Biochemist: The site on this DUF3990 domain-containing protein mixes greasy and aromatic side chains with polar groups across helices and loops. How does a minibinder cover the former while satisfying the latter?

Target: MEKNIIYHGSNVEVSVPRILQNGFYKDFGYGFYCTSYEKQAKRWALTRRGASMVNRYKYMPNAELKVLKFDEMTDAWLDFVVDCRQGIEHDYDIVEGPMADDQIWNFVEGFIDGKIPRDAFWGLVRFNYPTHQIVFCTESALKTLTFEGSETL

Starting binder: QLKVPLEVQIPAQLLVNAIAEEARAARKEPGIEELTTLLDAEGKTYTVEFWIDYDPNKKYVEIIRIYQ

The predicted pose of the binder on its target:
Amino acid sequence: MEKNIIYHGSNVEVSVPRILQNGFYKDFGYGFYCTSYEKQAKRWALTRRGASMVNRYKYMPNAELKVLKFDEMTDAWLDFVVDCRQGIEHDYDIVEGPMADDQIWNFVEGFIDGKIPRDAFWGLVRFNYPTHQIVFCTESALKTLTFEGSETL
Amino acid sequence: QLKVPLEVQIPAQLLVNAIAEEARAARKEPGIEELTTLLDAEGKTYTVEFWIDYDPNKKYVEIIRIYQ
């Protein structure tokens, strides 16, 4: 069941995931940020100060939770990311979709600041490789995770 | 993160996107190629390093770095 394995890059082992309120201006709001792409988690871990660690979890979906999923970068995804980065809260337990990573981070900021029109934004990101994040936004969402270990890089 | 202002990054991205489209039209073999080009922007000349994925189902491109 490798389809349910997700990763979290960090500078520490995270056997008990938590939602940290010192996070701000993130793509999908406050939450515990994971990815199904191990390479992506490793890249994030290597940017941390101190140790570079990748935490591994089994994700057990719960049909009673409110889940928002974006299959690709769309206008709806972009609008949601913009709202979240501006501090607008949402009521989802889990949000899943593409990330506005370092290849397009400045373009999203330019869009928010009004420097890049919407149509121009889509032209700029046209050839971006796919990314994935799944964000656990509530304590109920965190209960869907089972820690399976960590690896120091 | 690229260390150039947005006014340089935008034309750089448009340039590499155009180069990638032309290169894919000319090449049929899958693979990844790292390339370099020059960009004149904001009265300065920049070197732009990037890679192209020639897989016809992926068509990805990424700027690696931009510098003078």

Structural biologist: It lays its first helix across the target's F107, L124 and F127, and its third strand beside F127 to P130. Residues numbered above 100 are the target's; the rest are the 68-residue binder's. All structures and outcomes here are computed, with no experimental confirmation.

Biochemist: In the first round, would Y60H tighten or loosen the predicted grip?

Structural biologist: Loosen it. Y60, on the third strand, rests against N128, Y129 and P130. Histidine loses N128, and E62 loses Y129, so the smaller ring probably covers this loop less well.

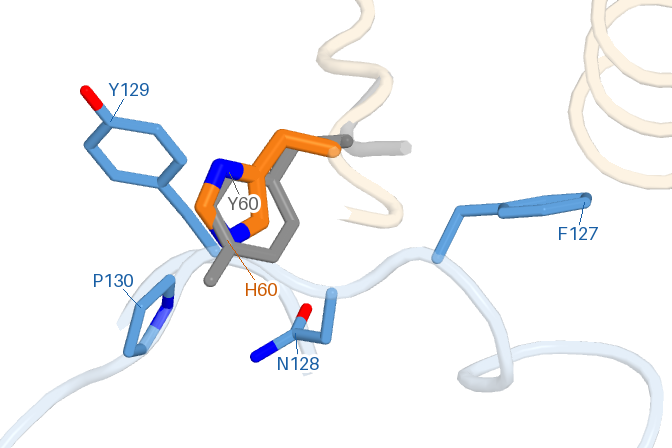
Y60H near F127, N128, Y129 and P130, with the old side chain gray, the new one orange and target residues blue. The close-ups each come from a single predicted structure, whose polar contacts are dashed; a bond that most other predictions lack is treated as absent in the text.

Biochemist: Would R24M be predicted to bind less well than the baseline, our best design so far?

Structural biologist: No, far better, and it becomes the baseline. In the first helix, arginine only grazes F127, whereas methionine settles against it, plausibly because an uncharged, flexible chain suits the ring. I10 also gains F107, and D53 hydrogen-bonds to Y129.

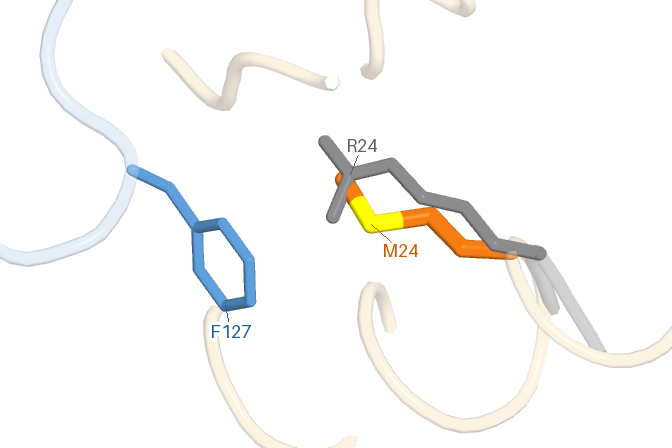
R24M beside the target's F127.

Biochemist: What is the predicted impact of I63N?

Structural biologist: Positive, so it is kept. This loop isoleucine skims Q103, while asparagine has no lasting target contact. A20 and E21 gain contact with F127, but the new I10 and D53 contacts disappear. Any benefit seems indirect.

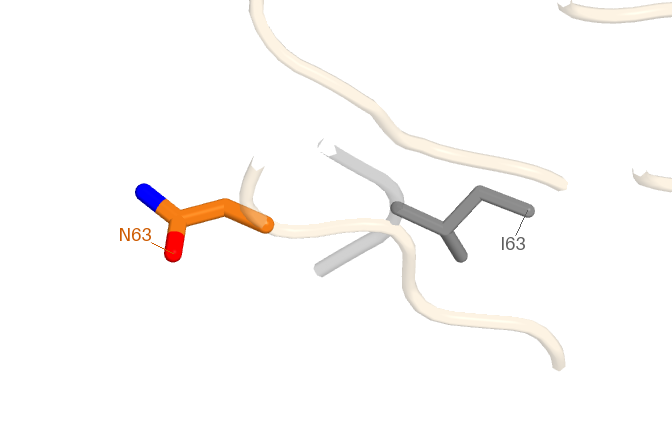
I63N, with the old binder laid onto the new pose and no target residue close enough to draw.

Biochemist: Would Q1M/E7K/Q13N/A20L tighten or loosen the modelled grip?

Structural biologist: Loosen it greatly, leaving no reliable placement. In the baseline helix, Q13 lies against F107 and L124, and A20 against F127; Q1 and E7 contribute little contact. Shortening Q13 or crowding position 20 could hurt, but neither is isolated.

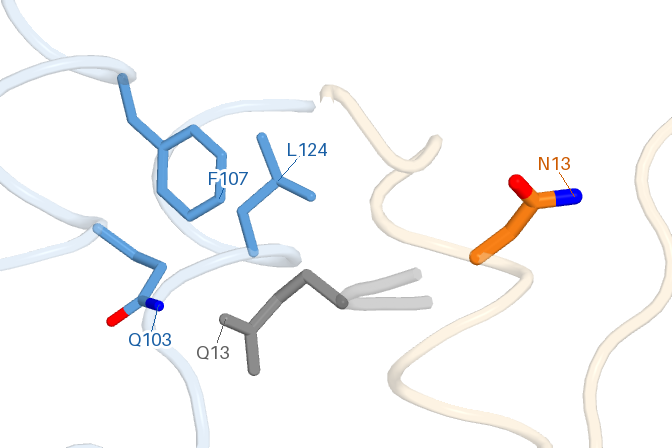
Q13N with Q103, F107 and L124, the variant laid onto the earlier pose.

Biochemist: Is L14E expected to bind less well?

Structural biologist: Yes, far less well, and its position on the target becomes uncertain. The helix's L14 meets L124, leucine against leucine. A carboxylate there would probably shed water without gaining a partner.

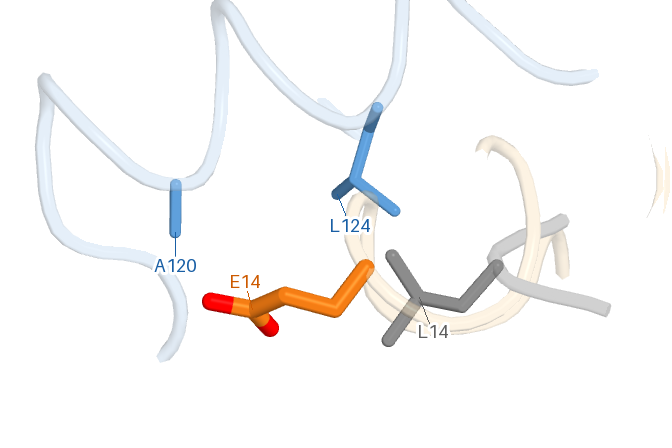
L14E near A120 and L124, the variant laid onto the earlier pose.

Biochemist: How would you describe the computed impact of L2K/Q13E/E21L/K58H?

Structural biologist: Strongly negative, with no trustworthy pose. The edits put charge where Q13 meets F107 and L124, and remove the helix's salt bridge from E21 to R126. Loop residues L2 and K58 had little contact, but blame cannot be assigned.

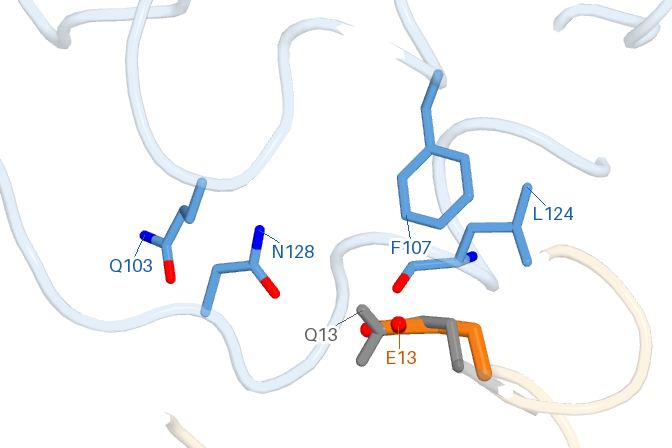
Q13E with the target's Q103, F107, L124 and N128.

Biochemist: Does Q1L/L2V/N17Q/V61I tighten or loosen the predicted hold?

Structural biologist: It loosens it. Like N17 in the helix, glutamine hydrogen-bonds to the backbone of G123 and L124. Like V61, isoleucine pairs its backbone with that of F127. Neither new terminal residue engages the target. Q13 gains a hydrogen bond and A20 loses F127, leaving no clear explanation.

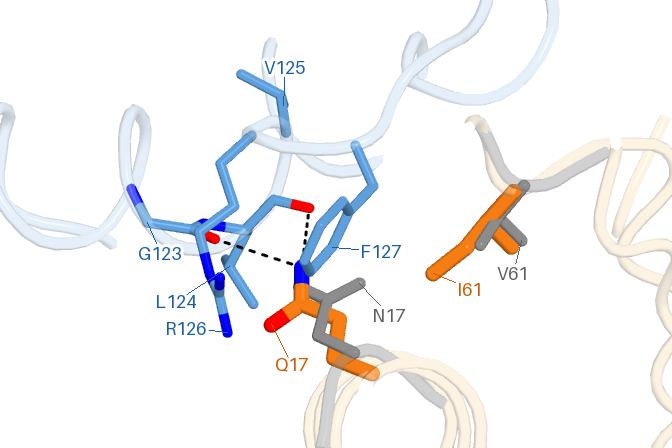
N17Q and V61I beside the target's G123 to F127.

Biochemist: Would M24F bind less well in the prediction?

Structural biologist: No, about as well, so methionine stays. Both side chains lie against F127, and K58 gains a hydrogen bond to the N128 backbone. Hydrophobic contact seems sufficient, with no evident bonus for a ring.

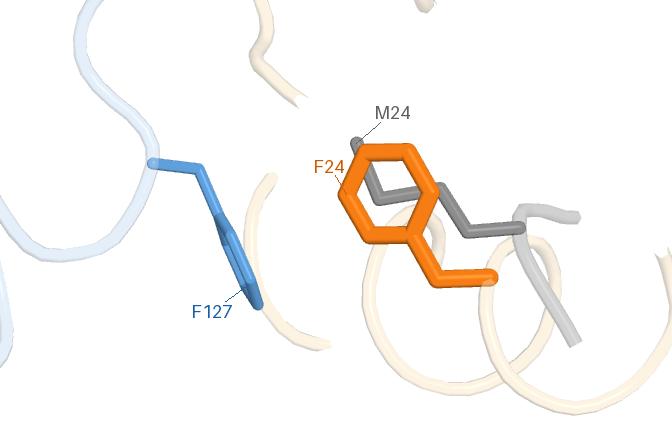
M24F beside the target's F127.

Biochemist: What impact is expected from E62M?

Structural biologist: A large negative one, with no dependable docking. E62 sits on the third strand against Y129. Methionine might seem suited to a tyrosine neighbor, and the contacts don't explain the loss.

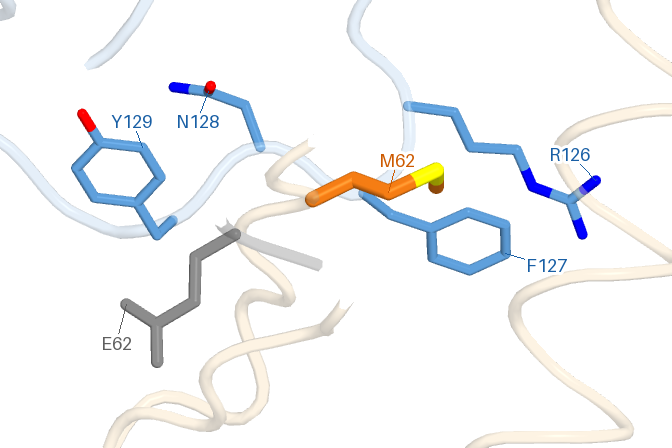
E62M near R126 to Y129, the variant laid onto the earlier pose.

Biochemist: Would E21K tighten or loosen the computed grip?

Structural biologist: Loosen it sharply. Lysine still touches F127, but the salt bridge to R126 gives way to neighboring positive charges, which presumably repel.

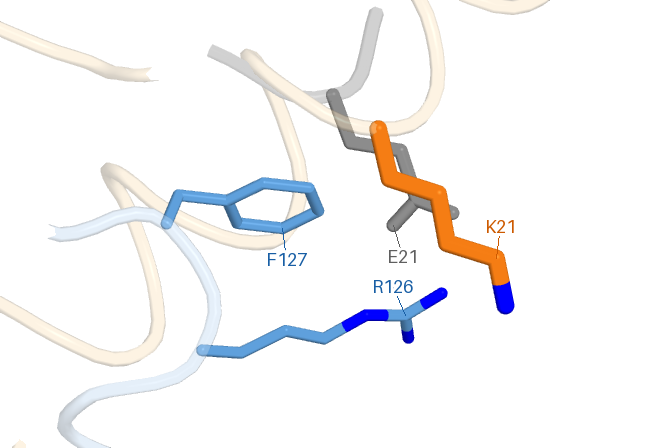
E21K with the target's R126 and F127.

Biochemist: Is Q9Y predicted to bind less well?

Structural biologist: Yes. Q9, early in the helix, lies against N106 and hydrogen-bonds to it. Tyrosine only brushes N106 and F107. Although K58 gains its bond to N128, losing the amide pairing probably costs more.

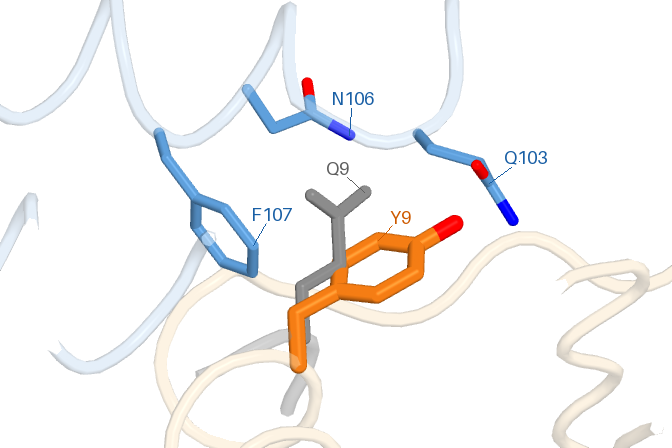
Q9Y near the target's Q103, N106 and F107.

Biochemist: And the predicted impact of E7D/L15K/K44E/E62S?

Structural biologist: Positive, and all are carried forward. Helix positions 7 and 15 and second-strand position 44 have no sustained target contact before or after. Serine keeps contact with Y129, and K58 bonds to the N128 backbone. Position 62 evidently can do without a charge, but no single edit earns the credit.

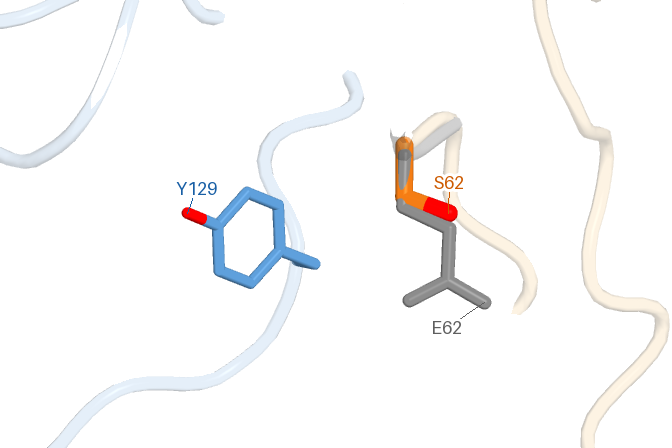
E62S beside the target's Y129.

Biochemist: Would L2I/Q9M/E21S/K58E tighten or loosen the modelled hold?

Structural biologist: Loosen it. Position 2 loses the Q103 contact it has in this baseline. Methionine touches N106 and F107 without Q9's hydrogen bond, serine keeps F127 without the salt bridge, and E58 lets go of N128. Any of these losses could contribute.

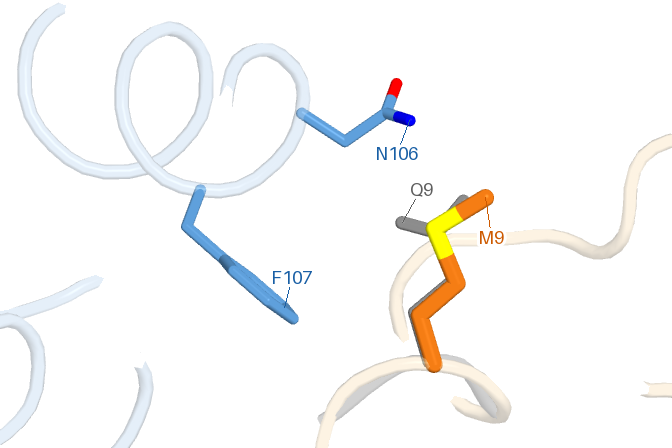
Q9M with the target's N106 and F107.

Biochemist: Would L2F be expected to bind less well?

Structural biologist: No, about as well, and the baseline stands. Phenylalanine gives up leucine's contact with Q103, suggesting that this contact matters little.

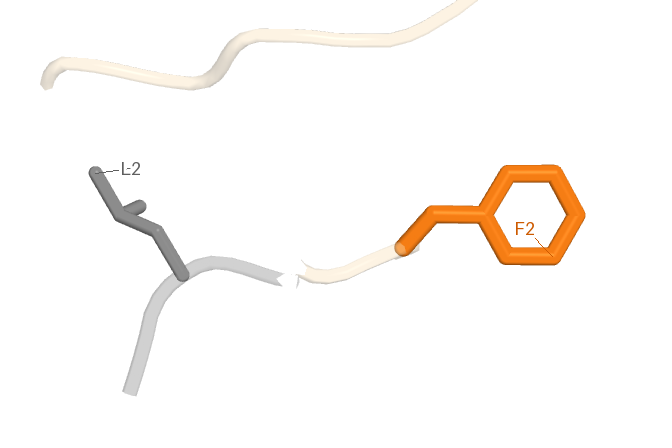
L2F, with the old binder laid onto the new pose and no target residue close enough to draw.

Biochemist: What is the computed impact of L6I/Q9E/E21Q/Y60E?

Structural biologist: Strongly negative, and the binder cannot be placed reliably. In the baseline, the helix's L6 nestles among N106, F107, K115 and I116. The edits reshape it, charge the partner of N106, neutralize the partner of R126 and remove the ring beside P130. Their effects cannot be separated.

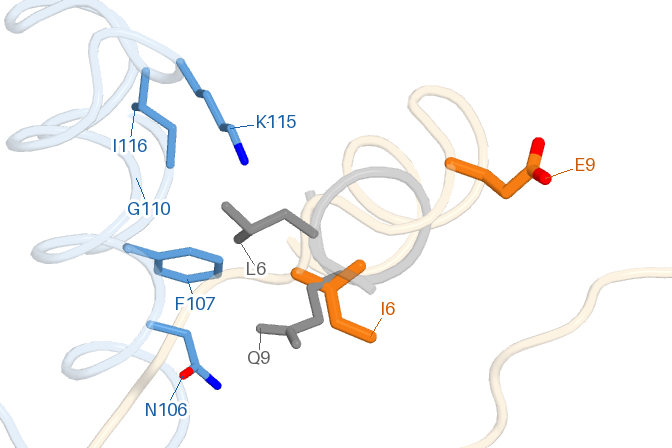
L6I and Q9E near N106, F107, G110, K115 and I116, the variant laid onto the earlier pose.

Biochemist: Does Y60D tighten or loosen the predicted grip?

Structural biologist: It loosens it greatly. Tyrosine covers Y129 and P130, while aspartate reaches only Y129. Together with histidine's result, that suggests a need for a broad aromatic face.

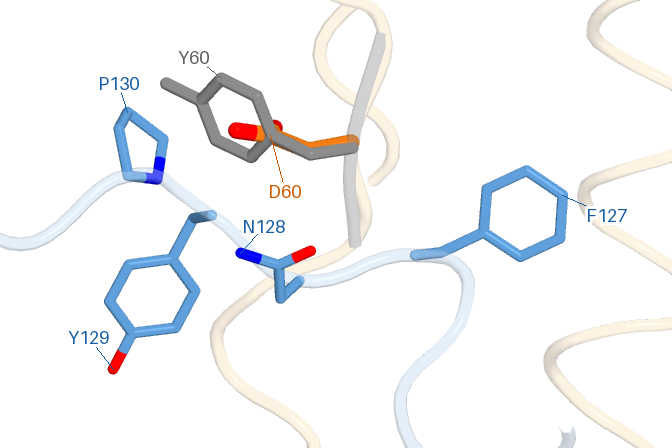
Y60D beside the target's F127 to P130.

Biochemist: Is N17D modelled to bind less well?

Structural biologist: Yes, far less well. It keeps F127 but loses the hydrogen bonds to the G123 and L124 backbone, likely because aspartate has no amide NH₂ to donate to carbonyls. A20 and K58 also lose their contacts.

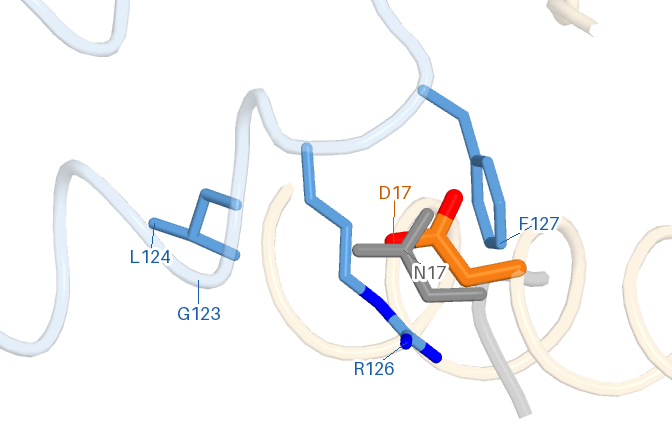
N17D with the target's G123, L124, R126 and F127.

Biochemist: What impact is predicted for N17Q alone?

Structural biologist: Negative, though milder than aspartate. The backbone hydrogen bonds survive and Q13 adds one to L124, yet A20 loses F127 and K58 loses N128. The extra methylene may nudge the helix out of position.

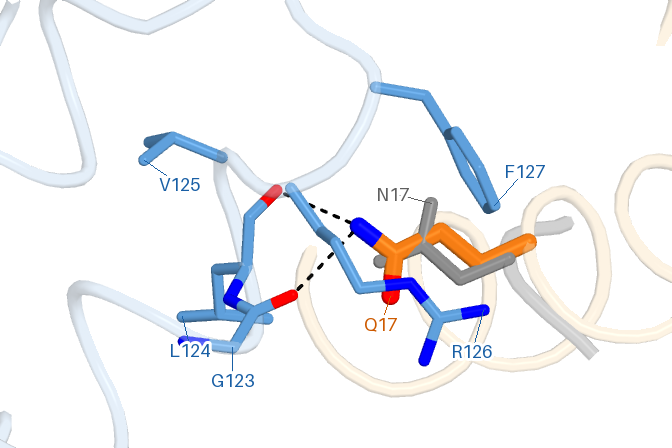
N17Q beside the target's G123 to F127.

Biochemist: Would E21V tighten or loosen the expected grip?

Structural biologist: Loosen it greatly, with no credible pose. Valine cannot replace glutamate's salt bridge to R126, and its branched side chain also tends to suit helices poorly.

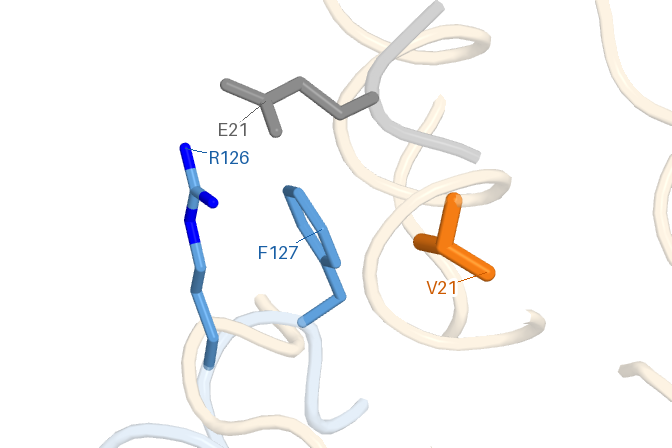
E21V near R126 and F127, the variant laid onto the earlier pose.

Biochemist: Which design comes out best?

Structural biologist: The one carrying E7D/L15K/R24M/K44E/E62S/I63N. It is predicted to bind far better than the start, with a confidently modelled interface.

Final binder: QLKVPLDVQIPAQLKVNAIAEEAMAARKEPGIEELTTLLDAEGETYTVEFWIDYDPNKKYVSNIRIYQ

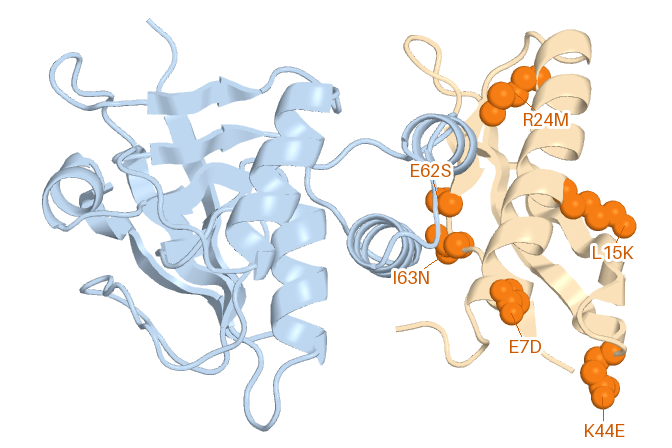
The final complex, with the target pale blue, the binder pale orange and side chains that differ from the start as orange spheres.

Biochemist: So what does this target want from a binder?

Structural biologist: The predictions favor hydrophobic coverage framed by well-matched polar groups. Along the helix, L6, I10, Q13 and L14 cover the F107, I116 and L124 patch. F127 is surrounded by N17, A20, E21, V61 and position 24, where methionine or phenylalanine does better than arginine. The favored polar partners are glutamine at 9 for N106, asparagine at 17 for the G123 and L124 backbone, and glutamate at 21 for R126. On the strand, V61 pairs backbones with F127, tyrosine at 60 covers Y129 and P130, and serine is accommodated at 62.

The predictions disfavor acidic side chains at 14, 17 and 60, lysine or valine at 21, tyrosine at 9, histidine at 60 and methionine at 62. At 17, even lengthening the amide side chain carries a predicted cost.